# Reshaping a minibinder against a DUF4440 domain-containing protein

Target, the DUF4440 domain-containing protein of *Buchananella hordeovulneris* (possibly one domain of it): MSRDAWAREEALLQPAVRADPATVARLLSPDFVEFGLSGRSWQRAETIAALSARPANTAGYVLIDRQARLLDADTVELTYRLKIGARSSRRTSRWRYDGERLRCYFHRGVAED

Starting design, a minibinder of 75 residues: SLSREAQRAILLKQLASTRERLEKRKEFREEGGGGEEVEEELEAADDSPGEDPLTDEELRAQLPNTIKQLKELAQ

A model of the two together, with the target as the first chain:
């Protein structure tokens, strides 16, 4: 479960995946919500649309200090630092099985001091 | 893996987006007179589901990298 969740977390950073709304839709649960560094939230449809409409240059993004913890039999929480140049943020993602599909239902980024 | 045409389209969109963000920030600062409140408003407006707010320096650093990728793809 953790290995599959990490692979999917990394896939959401790939420009090819982000540019493909159908692929992103398969990775996000219907109730997906995420929070940005400003504290603003977005729901699934907003995230799908934004990833293809404003394509981020993610080539230099690095995930460090990765940890995974099982919240229940079907749910894993990933925490890590996302390093972009000299700055980093703390990230939390929660992935849950929906039948045989592993989908993200929560993501939060918080700026590091 | 993506075709060369699809990869090129993504890179061109990334380049256009970075340039547009830098230009809009320049225009906003000129109209607003600068200062801390203007910078806070720019940071909040730049937050997006797919991309964190970045400084002008960070955005400008993306330009040569994207241009280099476009040139390599064209060869």
């Amino acid at each position: 479960m953790s290995r599959d969740a990490w692979a999917r977390e990394e896939a959401l950073l790939q420009p090819a995946v982000r540019a493909d709304p159908a692929t992103v839709a398969r990775l996000l649960s219907p109730d997906f919500v995420e929070f940005g560094l400003s504290g603003r939230s977005w729901q699934r449809a907003e995230t799908i649309a934004a990833l293809s409409a404003r394509p981020a240059n993610t080539a230099g993004y690095v995930l460090i200090d990765r940890q995974a913890r099982l919240l229940d039999a079907d749910t894993v929480e990933l925490t890590y630092r996302l390093k972009i140049g000299a700055r980093s943020s703390r990230r939390t993602s929660r992935w849950r099985y929906d039948g045989e599909r592993l989908r993200c239902y929560f993501h939060r980024g918080v700026a590091e001091d | 893996s993506l075709s060369r045409e699809a990869q090129r389209a993504i890179l061109l969109k990334q380049l256009a987006s970075t340039r547009e963000r830098l230009e809009k920030r320049k225009e906003f600062r000129e109209e607003g007179g600068g200062g801390e409140e203007v910078e806070e408003e720019l940071e909040a407006a730049d937050d997006s589901p797919g991309e964190d707010p970045l400084t002008d320096e960070e955005l400008r650093a993306q330009l040569p990298n994207t241009i280099k990728q476009l040139k390599e793809l064209a060869q």

The structures here are computed, and so are the effects: each comes from comparing the interface scores a structure prediction model gives to the designs, and nothing has been measured.

## 1. Glutamate 51 to isoleucine

The first parent is the starting design. Its Glu51 sits in a loop, where it forms a salt bridge with the target's Arg54 and rests against the target's Ala56. The change swaps a charged side chain for an oily one.

This mutant is predicted to diminish binding strongly, and the parent stays. The model does not settle on a pose, so no new contacts can be read. Losing the charge pairing with Arg54 is a plausible cost, though only an inference.

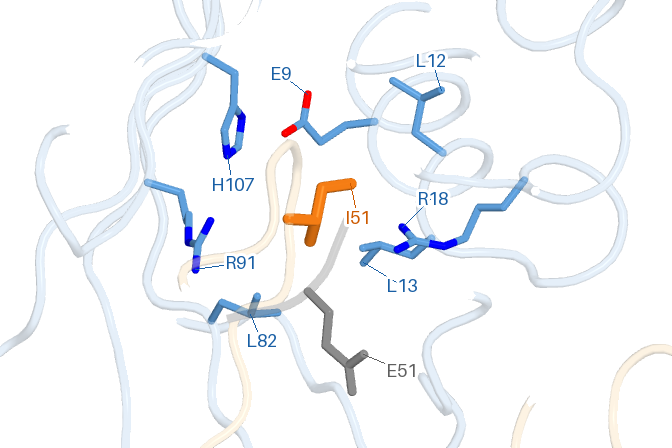
Close-up of glutamate 51 (gray) to isoleucine (orange), laid onto the parent's pose, with target residues including Arg18, Leu82 and Arg91 in blue. These views use one predicted model apiece and draw its polar contacts as dashes; a bond that most other predictions lack is treated as absent in the text.

## 2. Serine 48 to alanine

Ser48 lies in the loop just after the binder's second helix. It makes only slight contact with the target's Trp42, Ala50 and Arg54. The change removes its hydroxyl group.

The mutant is predicted to diminish binding, so the parent is kept. Ala48 retains only a faint touch on Arg54. Elsewhere, the binder's Ile10 loses Pro15 and its Asp47 loses Trp42, while its Asp52 gains Ile84. Alanine is smaller and cannot hydrogen-bond through its side chain, which may leave this spot underused.

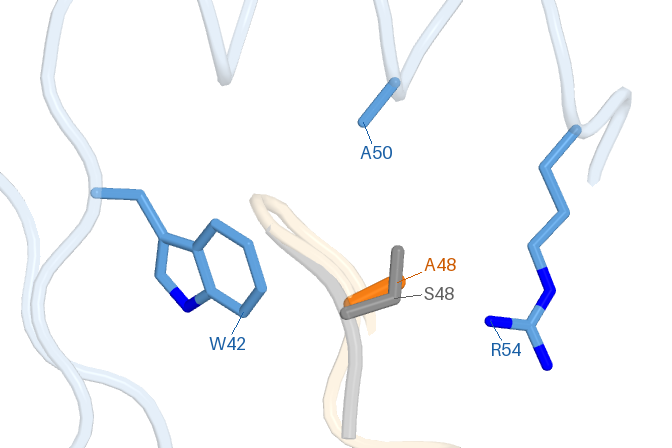
Close-up of serine 48 to alanine, with the target's Trp42, Ala50 and Arg54.

## 3. Glutamine 14 to methionine, glutamate 58 to arginine

Gln14, on the first helix, lies against the target's Pro55, Ala56 and Asn57, and its side chain hydrogen-bonds to the backbone of Ala56. Glu58, on the third helix, forms a salt bridge with the target's Arg87. One change makes position 14 oily; the other reverses the charge at 58.

Together they are predicted to diminish binding, and the parent remains. No reliable pose emerges. Arginine 58 would set positive against positive at Arg87, a likely problem, but the pair does not show which change is responsible.

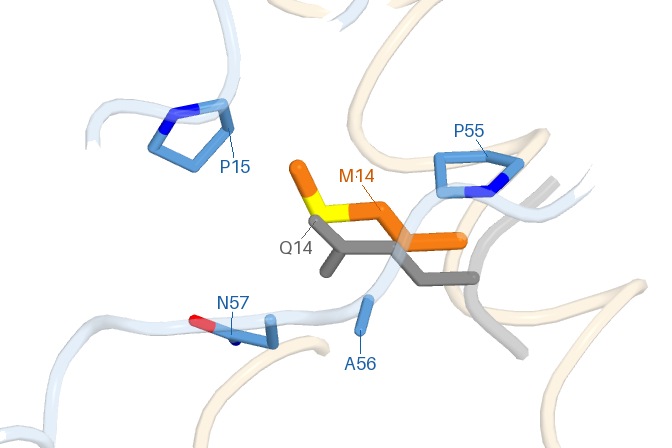
Close-up of glutamine 14 to methionine, with the target's Pro15, Pro55, Ala56 and Asn57.

## 4. Lysine 13 to arginine, glutamate 51 to isoleucine, glutamate 58 to arginine

Lys13, on the first helix, lies against the target's Pro55 and reaches the backbone of Ser52 with a side-chain hydrogen bond. Arginine keeps its positive charge. The other two changes replace the acids that pair with the target's Arg54 and Arg87.

A large drop in binding is predicted, and the parent is unchanged. The model is again unsure where the binder sits. The triple adds two positive charges' worth of change at position 58 alone, facing an arginine, which probably hurts; the separate contributions remain unknown.

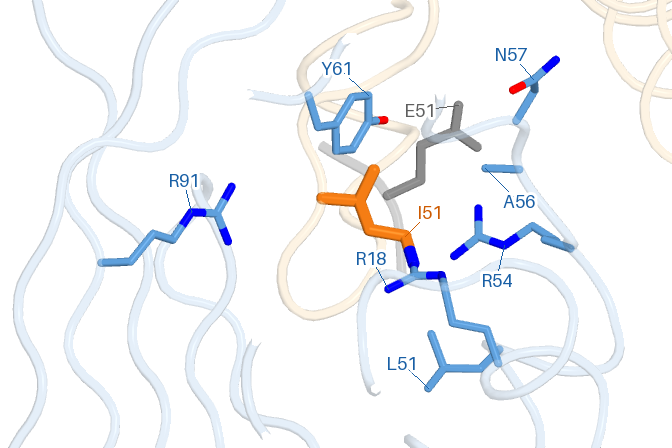
Close-up of glutamate 51 to isoleucine, with target residues including Arg18, Arg54, Ala56 and Tyr61.

## 5. Glutamine 14 to methionine, serine 48 to glutamine

Here the methionine at 14 replaces the glutamine that contacts Pro55, Ala56 and Asn57 of the target, while position 48, close to the target's Arg54, receives a longer polar side chain.

The mutant is predicted to leave binding about the same, so it is not carried forward. Met14 keeps its predecessor's neighbors and adds the target's Pro15, but gives up the hydrogen bond to Ala56. Gln48 hydrogen-bonds to Arg54. In exchange, the binder's Asp46 loses its backbone hydrogen bond to Arg54, and Glu51 loses both its salt bridge with Arg54 and its contact with Ala56. These gains and losses may roughly cancel.

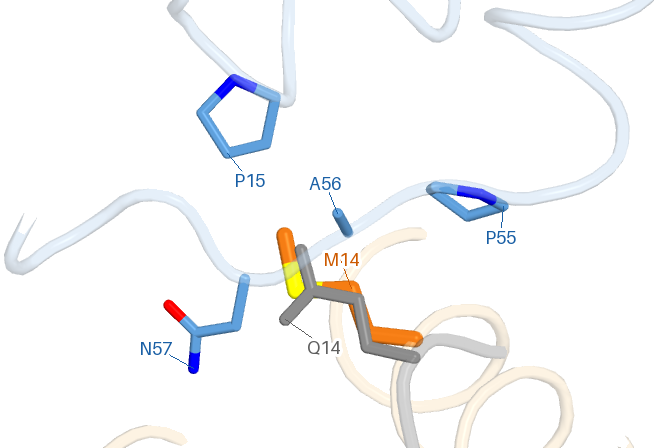
Close-up of glutamine 14 to methionine, with the target's Pro15, Pro55, Ala56 and Asn57.

## 6. Serine 48 to glutamine, glutamate 51 to isoleucine, glutamate 58 to arginine

The parent's Ser48 only grazes the target, while Glu51 and Glu58 hold Arg54 and Arg87 through salt bridges. This mutant lengthens the first side chain, makes the second oily and turns the third positive.

Binding is predicted to fall sharply, and the parent holds its place. There is no trustworthy pose to examine. Like charges at binder position 58 and the target's Arg87 offer one reasonable explanation, but the three changes cannot be separated.

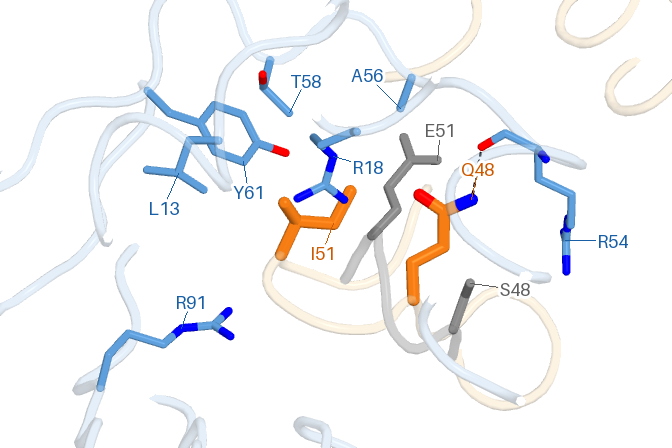
Close-up of glutamate 51 to isoleucine and serine 48 to glutamine, with target residues including Arg18, Arg54, Thr58 and Tyr61.

## 7. Lysine 13 to arginine, serine 48 to glutamine, glutamate 51 to isoleucine

This combination leaves Glu58 and its salt bridge with the target's Arg87 in place. It changes Lys13, which holds Ser52 and Pro55; Ser48, which makes little contact; and Glu51, which pairs with Arg54.

The mutant is predicted to boost binding and becomes the new parent. Arg13 repeats the contacts of the lysine. Gln48 stays lightly placed near the target's Arg18, Trp42, Arg54 and Ala56. Ile51 now lies against Arg18, Tyr61 and Leu82. Nearby, the binder's Ala45 gains a backbone hydrogen bond to Arg54. Isoleucine's oily surface probably suits Leu82 and Tyr61, but the same change alone does badly, so its company seems to matter.

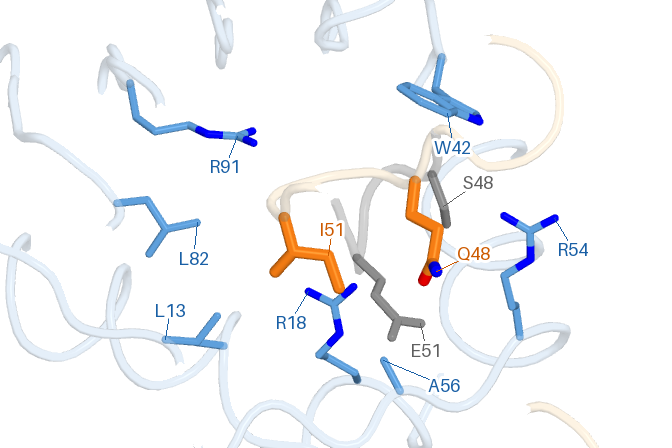
Close-up of glutamate 51 to isoleucine and serine 48 to glutamine, the old binder laid onto the new pose, with target residues including Arg18, Trp42, Arg54 and Leu82.

## 8. Leucine 2 to methionine, glutamine 14 to arginine

Leu2, in the loop at the binder's start, touches the target's Ala16. Gln14 still contacts Pro55, Ala56 and Asn57 and hydrogen-bonds to the backbone of Ala56. The first change swaps one oily side chain for another; the second introduces a positive charge.

The pair is predicted to diminish binding strongly, and the parent stays. Its pose is too uncertain to interpret. The charge at 14 is the more drastic change and may be poorly matched to the prolines and alanine there, but neither change was tried alone.

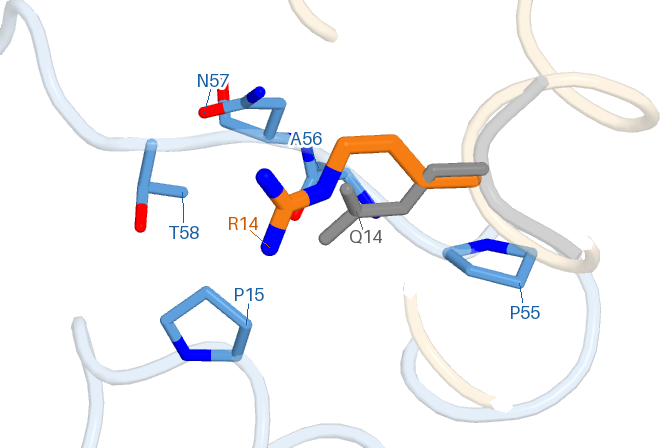
Close-up of glutamine 14 to arginine, laid onto the parent's pose, with target residues including Pro15, Pro55, Ala56 and Asn57.

## 9. Alanine 44 to glutamine, alanine 45 to tyrosine, threonine 55 to tryptophan

Ala44 and Ala45 are on the second helix. The first comes near the target's Ser38 and Arg40; the second hydrogen-bonds through its backbone to Arg54. Thr55, in the loop before the third helix, lightly meets the target's Arg87. All three changes add bulk.

This mutant is predicted to weaken binding by a large margin, and the parent is retained. No firm pose is found. Three larger side chains may simply be difficult to fit into this closely placed region.

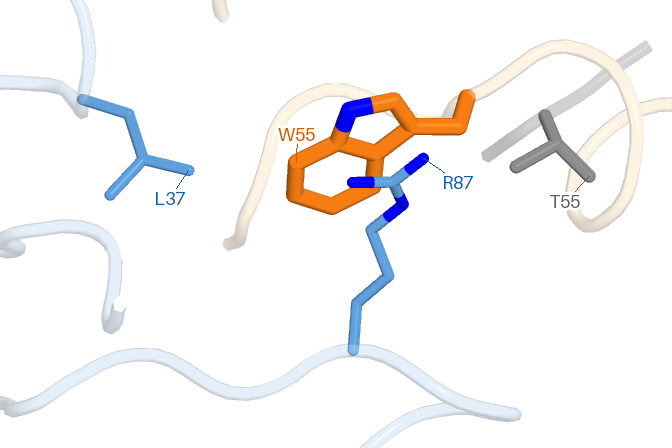
Close-up of threonine 55 to tryptophan, with the target's Leu37 and Arg87.

## 10. Glutamine 14 to phenylalanine, glutamine 48 to lysine

Gln14 spans Pro55, Ala56 and Asn57 of the target, and Gln48 sits lightly among Arg18, Trp42, Arg54 and Ala56. One change brings in an aromatic ring, the other a positive charge.

The mutant is predicted to diminish binding, and the parent does not change. Phe14 touches the same three residues but loses the hydrogen bond to Ala56. Lys48 lies against the target's Arg54 despite their like charges, and the backbone hydrogen bonds from the binder's Ala45 and Asp46 to that arginine disappear. Repulsion between Lys48 and Arg54 is a likely contributor.

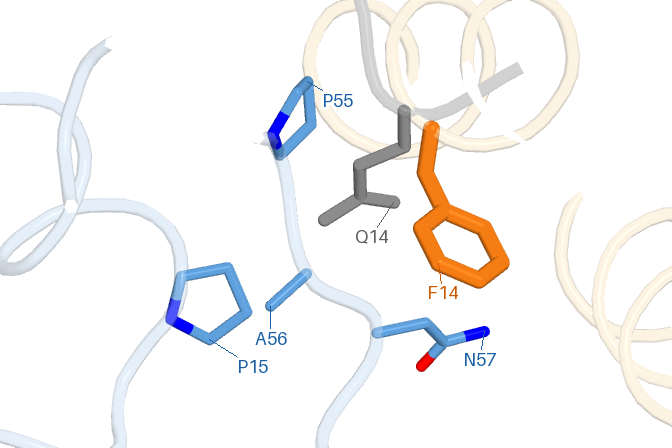
Close-up of glutamine 14 to phenylalanine, with the target's Pro15, Pro55, Ala56 and Asn57.

## 11. Glutamate 58 to aspartate

This single change shortens the acid on the third helix that pairs with the target's Arg87, while keeping its negative charge.

It is predicted to diminish binding, so glutamate 58 remains in the parent. Asp58 still forms the salt bridge. The binder's Thr66 gains a hydrogen bond to the target's Asn57, but Ala45 loses its backbone hydrogen bond to Arg54. The shorter side chain may hold Arg87 less well, though the listed contacts alone do not settle the matter.

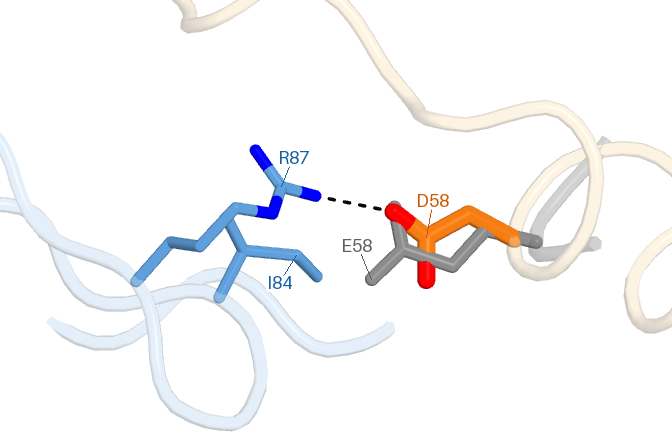
Close-up of glutamate 58 to aspartate, with the target's Ile84 and Arg87.

## 12. Arginine 21 to glutamine, aspartate 52 to leucine

Arg21, on the first helix, lies near the target's Arg54, an unfavorable meeting of like charges. Asp52 is a busy loop residue: it forms a salt bridge with the target's Arg91, hydrogen-bonds to Ser89, touches Leu37 and reaches Tyr61 through its backbone. The changes neutralize the first residue and make the second oily.

Predicted binding drops heavily, and the parent survives. The model offers no dependable pose. Leucine cannot replace the charge and hydrogen bonding of Asp52's side chain, which may outweigh any relief at position 21.

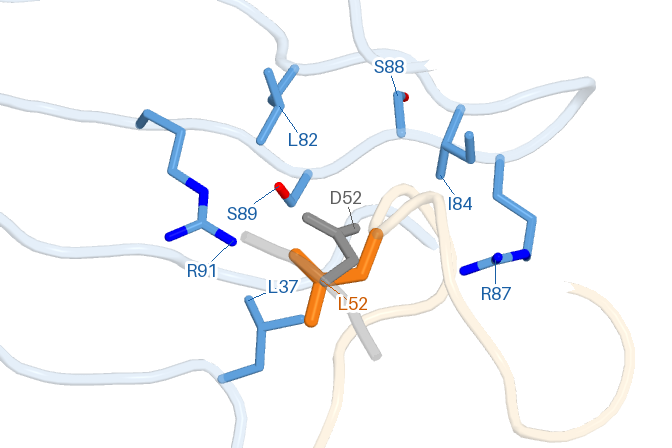
Close-up of aspartate 52 to leucine, laid onto the parent's pose, with target residues including Leu37, Ile84, Ser89 and Arg91.

## 13. Glutamine 14 to histidine, proline 49 to isoleucine, glutamate 58 to tryptophan

Gln14 and Glu58 keep their roles at Ala56 and Arg87 of the target. Pro49, in the loop after the second helix, lies against Trp42, Thr47, Ala50 and Leu51, and its backbone hydrogen-bonds to Arg18. The changes bring in a ring at 14, a flexible oily side chain at 49 and a large aromatic at 58.

The triple is predicted to diminish binding strongly, leaving the parent as it was. Its placement on the target is unresolved. Tryptophan cannot form Glu58's salt bridge with Arg87, which is one probable cost among three changes.

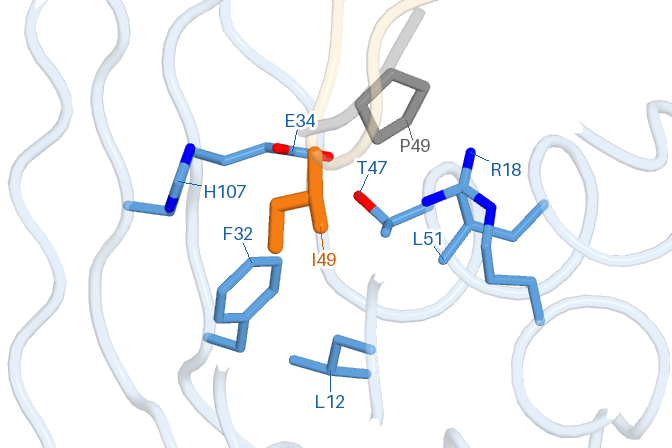
Close-up of proline 49 to isoleucine, with target residues including Arg18, Glu34, Thr47 and Leu51.

## 14. Glutamine 48 to leucine, isoleucine 51 to valine

Gln48 has its light contacts around the target's Arg54, and Ile51 lies against Arg18, Tyr61 and Leu82. The first change removes polarity; the second trims an oily side chain.

A large loss of binding is predicted, and the parent continues. Leu48 rests on Arg54, while Val51 keeps only Tyr61. The binder's Asp47 also loses Trp42, and its Leu54 loses Tyr61. Valine is smaller than isoleucine, which probably explains its reduced contact, although the share owed to Leu48 is unknown.

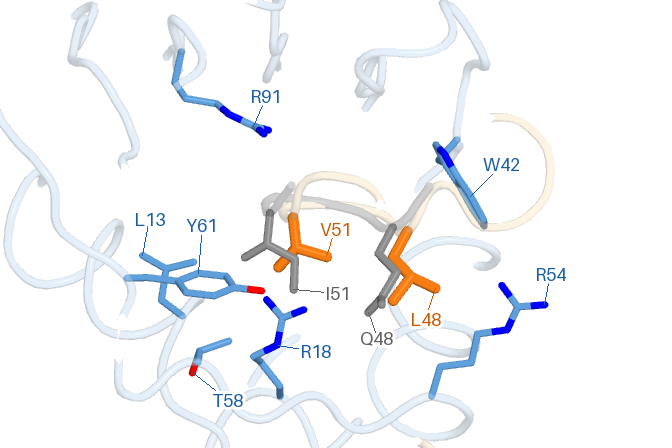
Close-up of isoleucine 51 to valine and glutamine 48 to leucine, with target residues including Arg18, Trp42, Arg54 and Tyr61.

## 15. Threonine 18 to valine, glutamine 48 to glutamate

Thr18, on the first helix, has no lasting contact with the target. Gln48 is the lightly placed residue near Arg54. The changes make position 18 oily and position 48 negative.

The mutant is predicted to diminish binding strongly and is set aside. Glu48 does form a salt bridge with the target's Arg54 and also meets Trp42. Meanwhile, the binder's Ala45 and Asp46 lose their backbone hydrogen bonds to Arg54, and Asp47 loses Trp42. The new salt bridge may come at the expense of that neighboring network, but the contacts do not fully explain so large a fall.

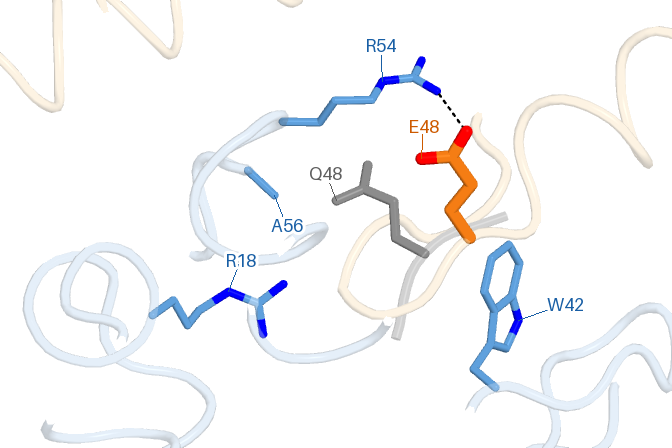
Close-up of glutamine 48 to glutamate, with the target's Arg18, Trp42, Arg54 and Ala56.

## 16. Isoleucine 10 to leucine

Ile10, on the first helix, faces the target's Ala16. The change keeps the side chain oily and the same size, altering only its branching.

This mutant is predicted to boost binding, and leucine 10 enters the parent. Leu10 keeps Ala16 and adds Pro15. As the only change, it can take the credit: leucine's shape probably matches this small oily patch better.

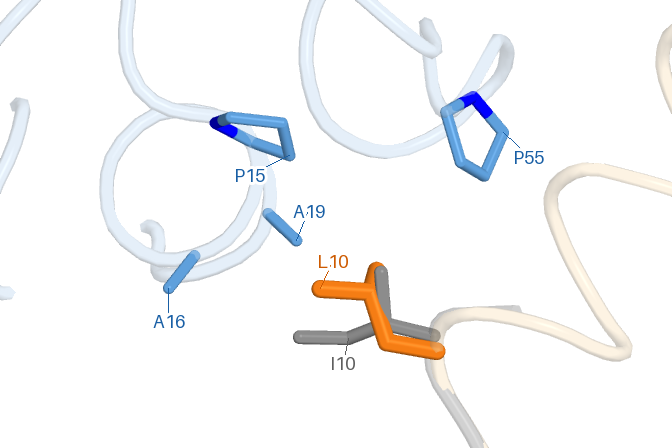
Close-up of isoleucine 10 to leucine, with the target's Pro15, Ala16, Ala19 and Pro55.

## 17. Glutamine 14 to methionine, glutamate 27 to lysine

Gln14 lies across Pro55, Ala56 and Asn57 of the target and hydrogen-bonds to the backbone of Ala56. Glu27, farther along the same helix, has no steady contact with the target. The first change trades polarity for an oily side chain; the second reverses a charge.

Together they are predicted to boost binding, and the mutant becomes the parent. Met14 keeps the three neighbors and adds Pro15. The binder's Thr66 gains a hydrogen bond to Asn57, while Asp46 loses its backbone hydrogen bond to Arg54. Methionine's long oily side chain probably suits the two prolines, but Lys27 still touches nothing on the target, and its share of the gain cannot be judged.

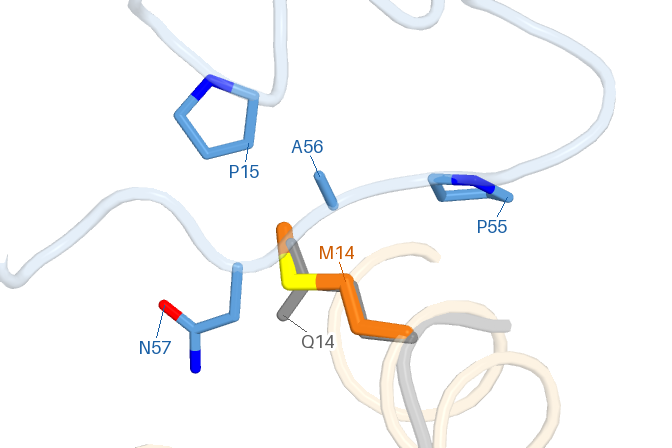
Close-up of glutamine 14 to methionine, with the target's Pro15, Pro55, Ala56 and Asn57.

## 18. Aspartate 52 to isoleucine, glutamine 62 to threonine

Asp52 holds the target's Arg91, Ser89, Tyr61 and Leu37. Gln62, on the third helix, lies against the target's Asn57 and hydrogen-bonds to its backbone through the side chain. The changes make 52 oily and shorten 62.

Binding is predicted to diminish strongly, and the parent stands. Ile52 turns to Leu13, Leu82 and Ile84, giving up all of the aspartate's contacts, and Thr62 barely reaches Asn57. The new oily contacts probably do not repay the lost charge pairing with Arg91, though the change at 62 may also contribute.

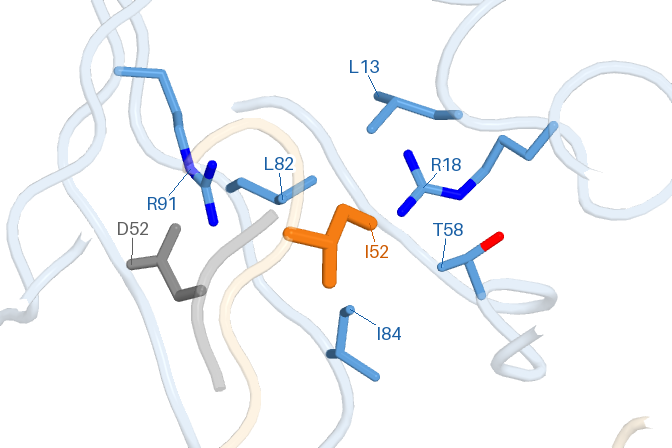
Close-up of aspartate 52 to isoleucine, the old binder laid onto the new pose, with target residues including Leu13, Leu82, Ile84 and Arg91.

## The best design

The overall best is the mutant from section 17. It carries leucine 10, arginine 13, methionine 14, lysine 27, glutamine 48 and isoleucine 51, and is predicted to bind far better than the starting design.

Final design: SLSREAQRALLLRMLASTRERLEKRKKFREEGGGGEEVEEELEAADDQPGIDPLTDEELRAQLPNTIKQLKELAQ

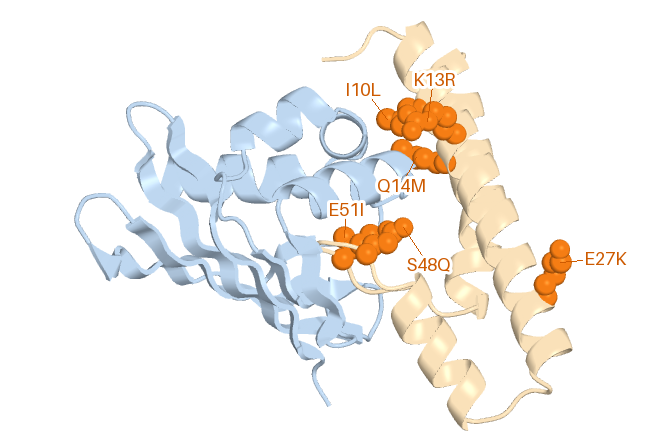
The whole final complex, target in pale blue and binder in pale orange, with the side chains that differ from the starting design as orange spheres.

## What this target wants from a binder

The predictions favor an oily face on the binder's first helix. Leucine at 10 is the clearest lesson, since it was tested alone, and it meets the target's Pro15 and Ala16. Methionine at 14 suits Pro15, Pro55 and Ala56, but its benefit depends on context: it came out even in one pairing and ahead in another. At 13, a long positive side chain reaches the backbone of Ser52; lysine and arginine both do this, and neither is shown to be better.

Acids matter opposite the target's arginines. Glutamate 58 pairs with Arg87, and even aspartate is predicted to be worse there. Aspartate 52 pairs with Arg91, and both mutants that made it oily fell far, though each carried a second change. Aspartate 46 pairs with Arg54 and was never varied.

The loop between these acids needs finer judgment. Isoleucine at 51 meets Arg18, Tyr61 and Leu82, but it is favored only alongside arginine 13 and glutamine 48. Glutamine at 48 is the safest choice seen: alanine alone was worse, and lysine, leucine and glutamate all appeared in losing pairs. Proline 49 fills a spot by Trp42 and Ala50, and its one replacement came in a losing triple.

The predictions advise against positive charge facing Arg87 or Arg54, oily side chains in place of aspartate 52, and, more tentatively, added bulk at 44, 45 and 55.